# Minibinder substitutions against a MarR-type helix-turn-helix protein

An arginine projected from a loop at the modelled binding site, offering a positive charge, a long aliphatic stem and an accessible backbone to a partner. It belonged to the target, an HTH MarR-type domain-containing protein from Mycobacteriales. All structures and binding outcomes described here came from computational prediction, not from measurement.

Target sequence: MPDDVDLARDLRPAITRLYLALRRRAPIAELSAAQSSALSTLLHHAPLRMGALAEREGIRMPTATALVDGLIKLDLVQRDADPDDRRAVIVDLTAQGRTVIETARRHRDDALAAALAQLSPDERDQLAAATPALANLFRHLETIPAATTTSTN

Starting binder, 93 residues: GDDEIEDIANSFREYFYPRVQSILSNYDVDDDTIADVRDLIDYAYQDFSNYINALDDDDDDDDDDDDFSDDDIMDIIEDTSDRYLLFVLLFID

Predicted structure:
């Protein structure tokens, strides 16, 4: 439809502002955004090789290594040799890491619920009705190949 | 050492802040947008601070992996900064 571009222009800043406002109101346990993103990725997809984690986070290997080293120092992540290829490193959450990210998700849900309570019943109904569409939009976005770096191949 | 960490932090600021300023100079931004950008700068610095903790020299018993090279440090600076430069563009573009 010709209105899809107009809707995208409205949705993009709304989603971005909501995410950052939520992060501001309910920070995850003194973790940075990069650390929280990595823990969430590991919660859903671990065990992961370092290269797969780097790709999912959109960062290069030195950045992924520094990120994982920091999370290991916090006892949130552990590193093991891949049983199928001992030269490869796999990364997974510790039990503490699982607890931290799950607690953080509860805190963000509580913050969002407090904001929702300030909306009209009609606005809450609109958001509830839109939630499955947002989930489907996310799935379709995941099928689009990730943007490559600016390097020329 | 502390001098090396301070040099890396200066390199981060010298990469990141001019690029934020360059983006902002191309648009008429209101005070609310400037406040949002200030929060993004704080988040970028928080991410960067956690990466420089991994660069810190520890008395770890494990065999040390190779030190991060200057190129590796620049990759970390760029990756950290580019995440938040994208958010700045998404706000105002």

The arginine was target R60, and it paired with D75, E78 and D79 on the binder's third helix. That helix continued to target T16, R17 and Y19, while the binder's second helix ran from target R17 past S32 and Q35 to K73. Each variant was compared with its parent, the best design up to that point.

1. D72V/D75Y/F91S brought a large predicted loss and was discarded. In the parent's third helix, D72 had rested on target P62, D75 had formed a salt bridge with target R60, and F91 had covered target T16 and R17. The variant had no reliable bound structure, so its contacts could not be read. A bulky ring beside R60 or the loss of nonpolar surface at position 91 might have been responsible, but the substitutions could not be separated.

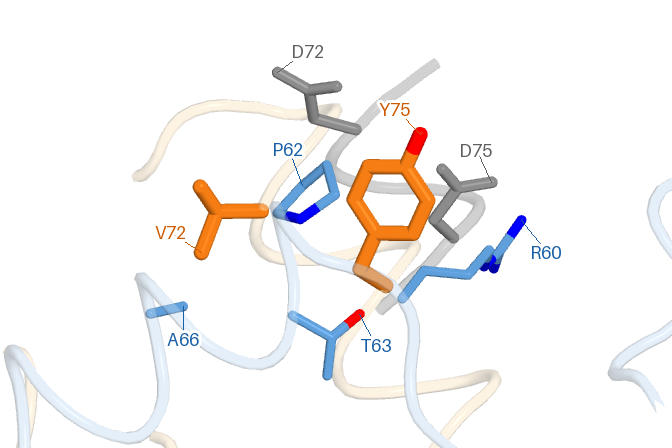
Binder substitutions D75Y and D72V near target R60, P62, T63 and A66, with old side chains in gray, new ones in orange and target residues in blue. Throughout, dashed lines are the polar contacts of just the one model drawn; the text goes by what most predictions agree on, which may be fewer bonds.

2. Y51F/L90N was computed to be favorable and became the parent. Y51, in the second helix, had lain against target T63, A66 and L67. F51 kept the latter two and met target S32 and Q35 in place of T63, suggesting that a ring without a hydroxyl settled differently on this partly nonpolar patch. N90 retained a backbone hydrogen bond to target R12 and added contact with T16. Binder L55 and I76 also reached target A66, although hydrogen bonds to target S32 and Q35 were lost. Neither substitution could be credited alone.

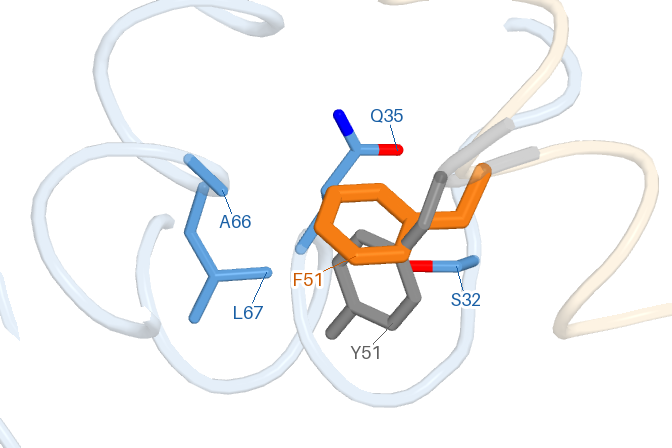
Y51F among target S32, Q35, A66 and L67, with the old binder laid onto the new pose.

3. With A54T, predicted binding was stronger, and the threonine was carried forward. The parent's alanine, in the second helix, had only grazed target K73, whereas T54 formed a hydrogen bond with target Q35. Because the substitution stood alone, the gain belonged to it. The likely reason was that a compact hydroxyl-bearing side chain supplied a partner for the glutamine amide, which a methyl group could not do.

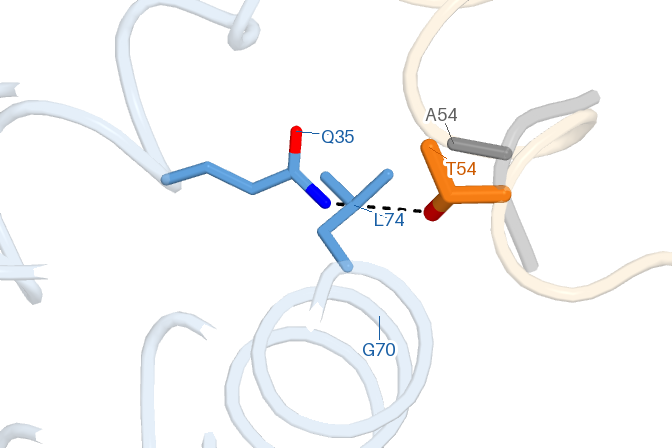
A54T with target Q35, G70 and L74.

4. L40F/F91L/D93P was predicted to be advantageous, and all three substitutions entered the parent. In the second helix, L40 had scarcely reached target L20, but the larger F40 packed against it, plausibly improving nonpolar burial. L91 stayed on target T16 and R17 while giving up L20. The terminal P93, like the aspartate before it, only brushed target R9, R12 and P13. Binder D47 also gained contact with target A33. The ring at position 40 offered the most obvious explanation, although it was not tested alone.

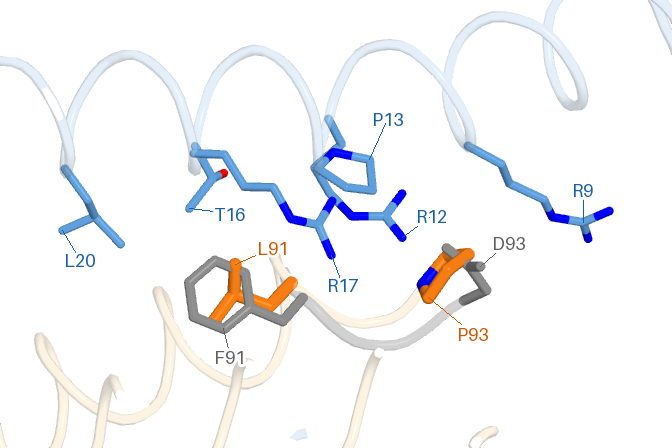
F91L and D93P beside target R9, R12, P13, T16, R17 and L20.

5. D47M/T80I/L89M was computed to be unfavorable and was not retained. D47, in the second helix, had formed a salt bridge with target R23 and a hydrogen bond to the backbone of target A33. Methionine kept only the packing against target S32. Positions 80 and 89 remained marginal contacts. Binder R83 gained a hydrogen bond to target S37, but the bond between binder T54 and target Q35 vanished, and F51 and F87 each lost some packing. Removing a carboxylate from a polar site was a plausible, unproven cause.

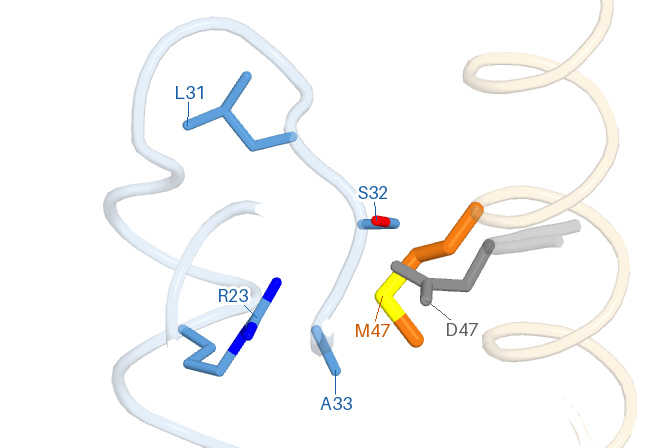
D47M with target R23, L31, S32 and A33.

6. S22K/D56A/F68Y left predicted binding essentially unchanged, and the parent stood. Position 22, in the first helix, had no lasting contact with the target, and loop position 56 only skimmed target K73 with either side chain. In the same loop, F68 had packed against target T65 and A66. Y68 kept A66 and hydrogen bonded to target D69, while binder I76 lost contact with target P62. The new bond may have been offset by the lost packing.

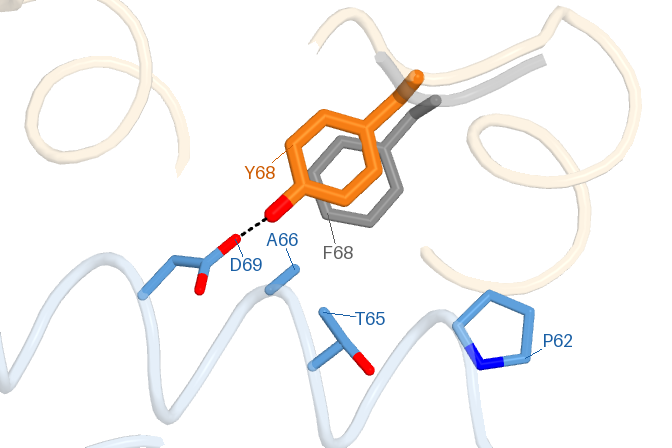
F68Y with target P62, T65, A66 and D69.

7. D75A was predicted to be tolerated, with no advantage that would displace the parent. Alanine gave up the aspartate's salt bridge and other contacts with target R60, but kept the packing on target P62 and a backbone hydrogen bond to target T63. Binder E78 and D79 still paired with the arginine, which probably made this charge dispensable. Loss of the D75 carboxylate alone was therefore an unlikely explanation for variant 1.

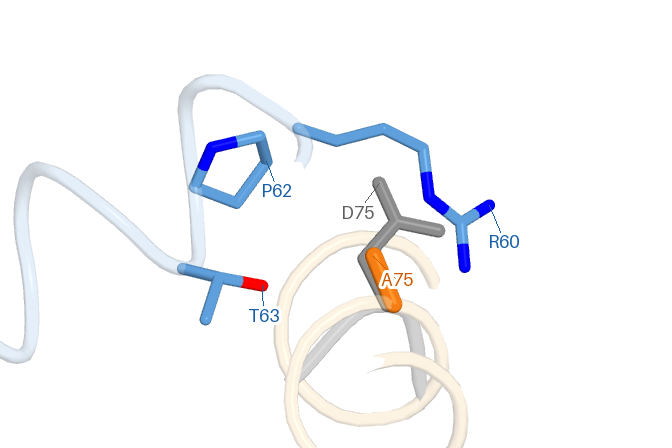
D75A beside target R60, P62 and T63.

8. On its own, D56A was computed to be neutral and was not adopted. Both side chains made only glancing contact with target K73. An aspartate near a lysine might look useful, but this pair had formed no salt bridge, so there was apparently little to lose.

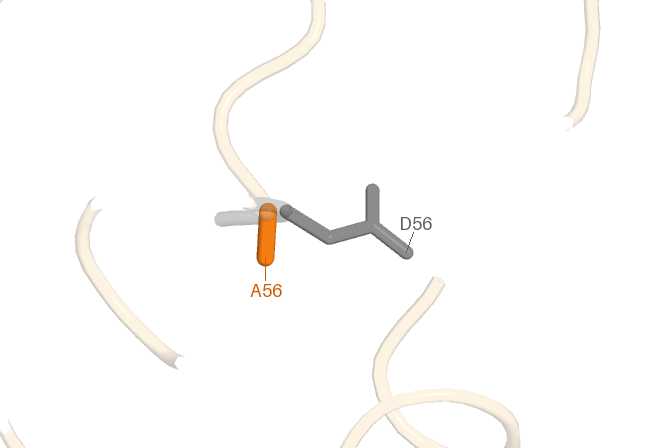
D56A, with no target residue close enough to be drawn.

9. D36E/F68Y/D72E produced neither a predicted gain nor a loss, leaving the parent in place. In the second helix, E36 preserved the salt bridge to target R17 and added packing against it. E72 lay on target P62 as D72 had, so both sites seemed to accommodate a longer acid. Y68 again exchanged contact with target T65 for a hydrogen bond to D69, and binder I76 again left P62.

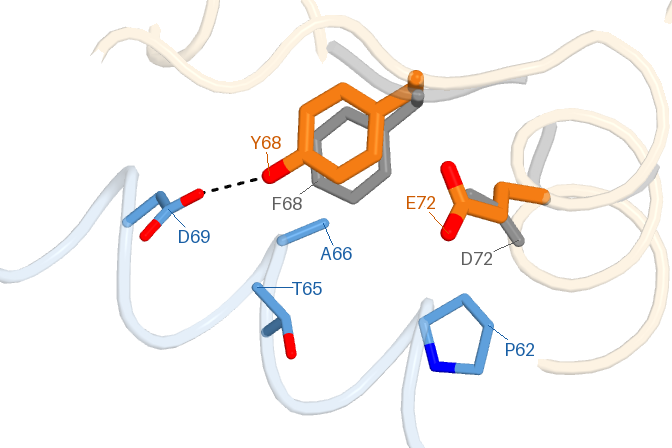
F68Y and D72E near target P62, T65, A66 and D69.

10. F68Y alone was expected neither to help nor to hurt, and phenylalanine was kept. The hydrogen bond to target D69 appeared, while the ring's contact with target T65 and that of binder I76 with target P62 disappeared. This tied the whole exchange to the tyrosine. A hydrogen bond near solvent often earns little, because both partners must first give up water.

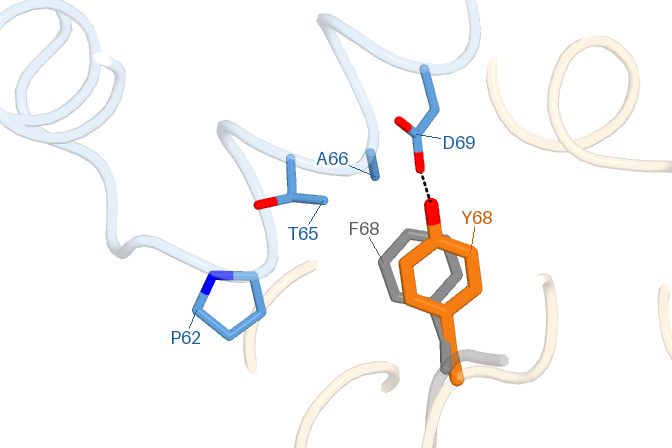
F68Y, as a single substitution, with target P62, T65, A66 and D69.

11. For D36E/F68Y, predicted binding was about the same as the parent's, and the pair was set aside. E36 again packed against target R17 and paired with its charge, and Y68 repeated its trade of packing for a bond to target D69. Binder D39 additionally formed a salt bridge with target R24. The extra ion pair brought no evident benefit, perhaps because water screened it.

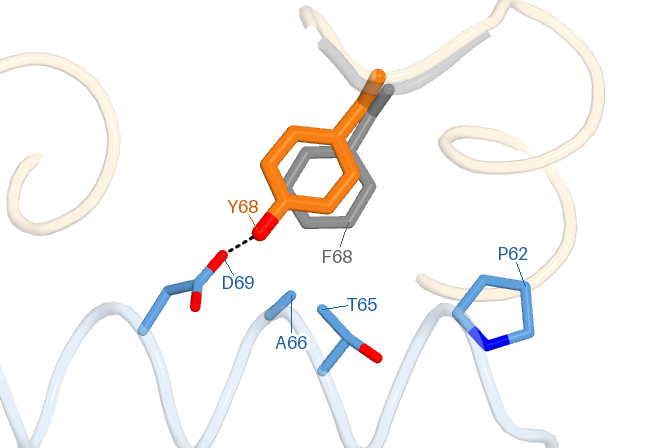
The F68Y substitution of this pair, with target P62, T65, A66 and D69.

12. F51L/P93L was predicted to be damaging, so the parent remained. F51 had spanned target S32, Q35, A66 and L67, whereas leucine reached only Q35 and L67. At the binder's terminus, L93 gained a backbone hydrogen bond to target R12 as I92 lost one. With that exchange roughly even, poorer filling of the patch at position 51 was the likelier cause, though a contribution from P93L could not be excluded.

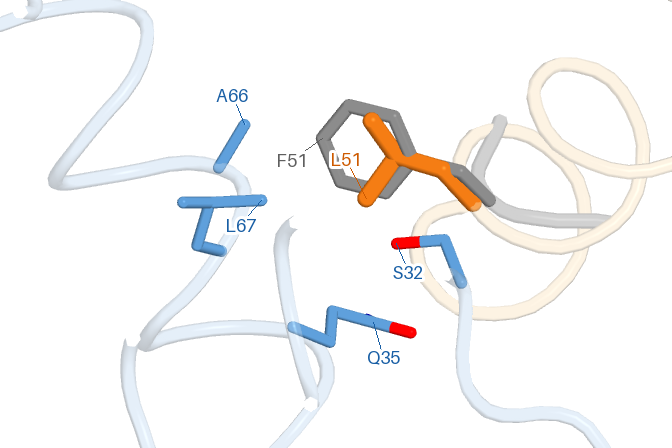
F51L among target S32, Q35, A66 and L67.

13. L89A made no appreciable difference to predicted binding and was not carried forward. Leucine and alanine alike made only faint contact with target R12. This position, late in the third helix, evidently contributed little to the interface despite its large nonpolar side chain.

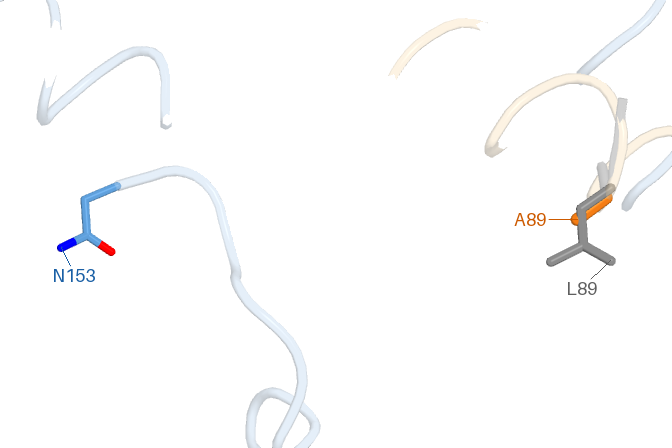
L89A with target N153.

14. F87M was computed to be about as favorable as the parent, which was retained. The phenylalanine, in the third helix, had packed against target T16, Y19 and L20, while methionine only grazed T16 and L20. The contacts did not explain why so much packing could be given up without a predicted cost.

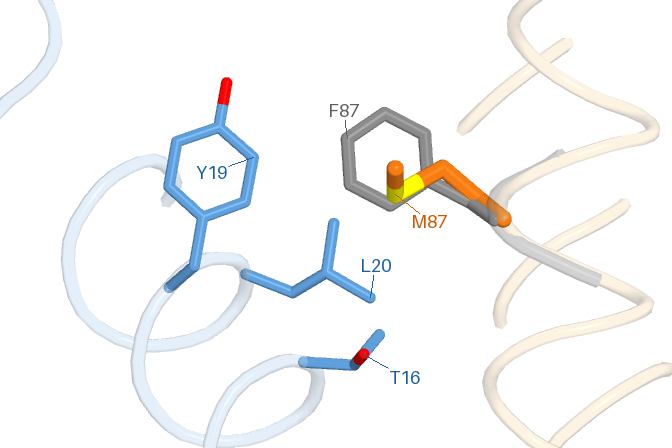
F87M facing target T16, Y19 and L20.

15. L91F, which restored the starting residue, was predicted to be tolerated without improving on the parent. Leucine had covered target T16 and R17, and the ring covered R17 and L20. Elsewhere, binder D47 lost its salt bridge to target R23. Either large nonpolar residue appeared to serve at position 91, which pointed toward L40F or D93P as the source of the gain in variant 4.

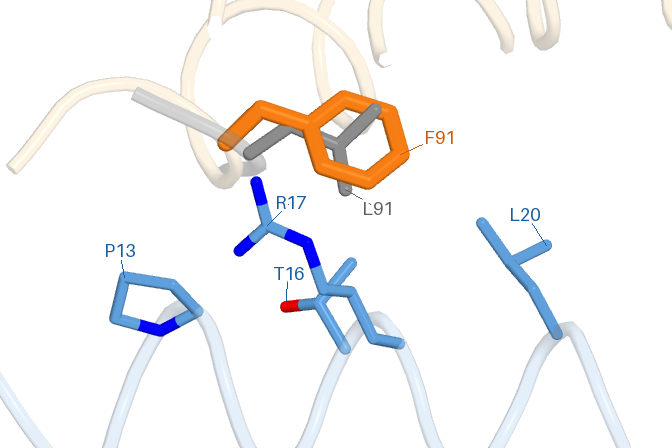
L91F with target P13, T16, R17 and L20.

16. Y17V/N50K was neutral in the predictions, and neither substitution was kept. Binder position 17, in the first helix, stayed clear of the target. N50 had no persistent contact in the parent, and K50 only brushed target E30 and L31, forming no salt bridge. Binder T54 gained packing on target G70, while F51 left target S32 and D47 again lost target R23. That ion pair thus seemed expendable, making the backbone bond to target A33 the better candidate for what D47M had disrupted.

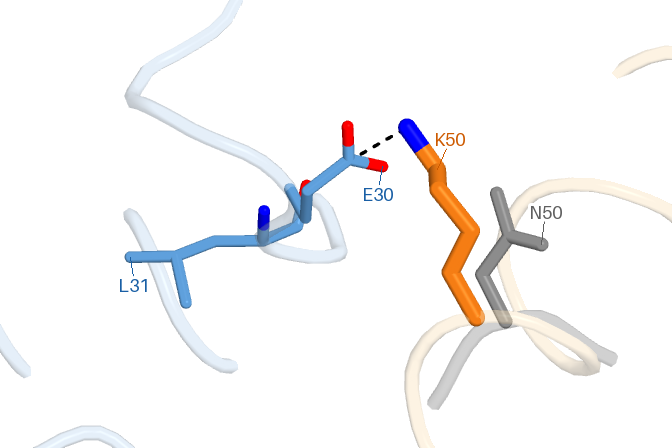
N50K near target E30 and L31.

17. D56P/D79S led to much weaker predicted binding and was dropped. D79, in the third helix, had engaged target R60 through both a salt bridge and a hydrogen bond to its backbone, and had also contacted target I59 and T63. Serine held only T63. Binder D75 lost its backbone bond to target T63, and I76 left target P62. The short, uncharged serine probably could not anchor the target's loop. However, P56, which just touched target D69, could have distorted the binder's own loop in a way alanine had not.

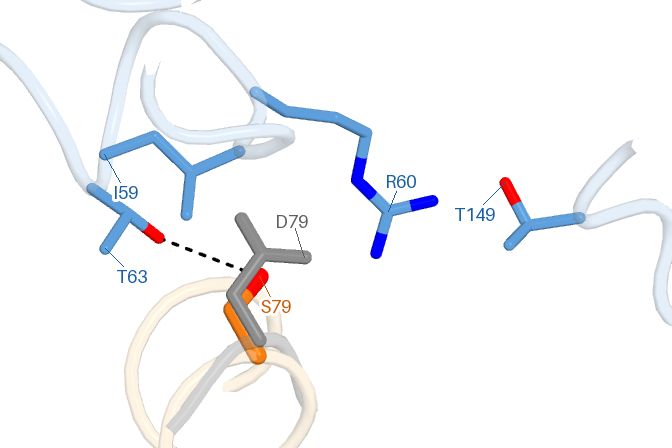
D79S with target I59, R60, T63 and T149.

18. R13K/F68Y was computed to be equivalent to the parent and did not replace it. Binder position 13, in the first helix, made no stable target contact with either basic residue. Y68 once more bonded to target D69, with packing on target T65 and P62 lost as before. Binder Y43 gained packing on target R23 as D47 lost its salt bridge there, another rearrangement with no apparent net effect.

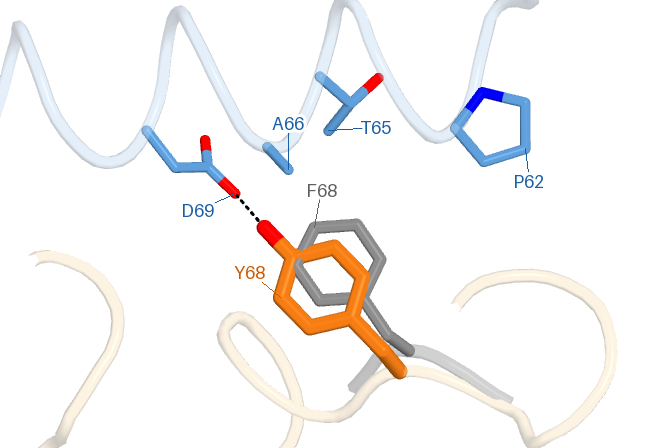
F68Y beside target P62, T65, A66 and D69.

The best design overall was variant 4, which carried L40F/Y51F/A54T/L90N/F91L/D93P. Its predicted binding was far stronger than that of the starting binder, and its interface was modelled with confidence.

Final sequence: GDDEIEDIANSFREYFYPRVQSILSNYDVDDDTIADVRDFIDYAYQDFSNFINTLDDDDDDDDDDDDFSDDDIMDIIEDTSDRYLLFVLNLIP

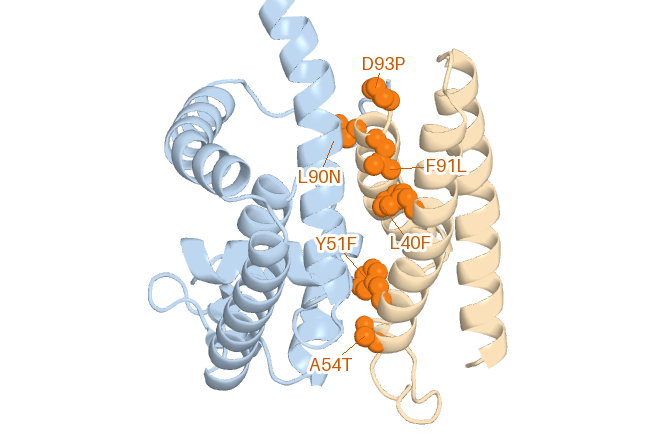
The whole final complex, with the target in pale blue, the binder in pale orange and side chains that differ from the start as orange spheres.

For this target, the predictions favored a binder that combined well-placed polar groups with broad nonpolar side chains. The clearest preference was for threonine at binder position 54, hydrogen bonding to target Q35. Evidence from combined substitutions supported aspartate at 79 for the charge and backbone of target R60, aspartate at 47 for the backbone of target A33, and phenylalanine at 51 across target S32, Q35, A66 and L67. It also supported phenylalanine at 40 against target L20, with either leucine or phenylalanine at 91 beside target R17. Binder positions 36, 68 and 72 accepted conservative replacements, 87 accepted methionine, and 56, 75 and 89 accepted alanine, all without predicted benefit. The changes to avoid, with the caveat that each had occurred in combination, were removal of the carboxylates at 47 and 79, a smaller side chain at 51, proline at 56, and the set D72V/D75Y/F91S.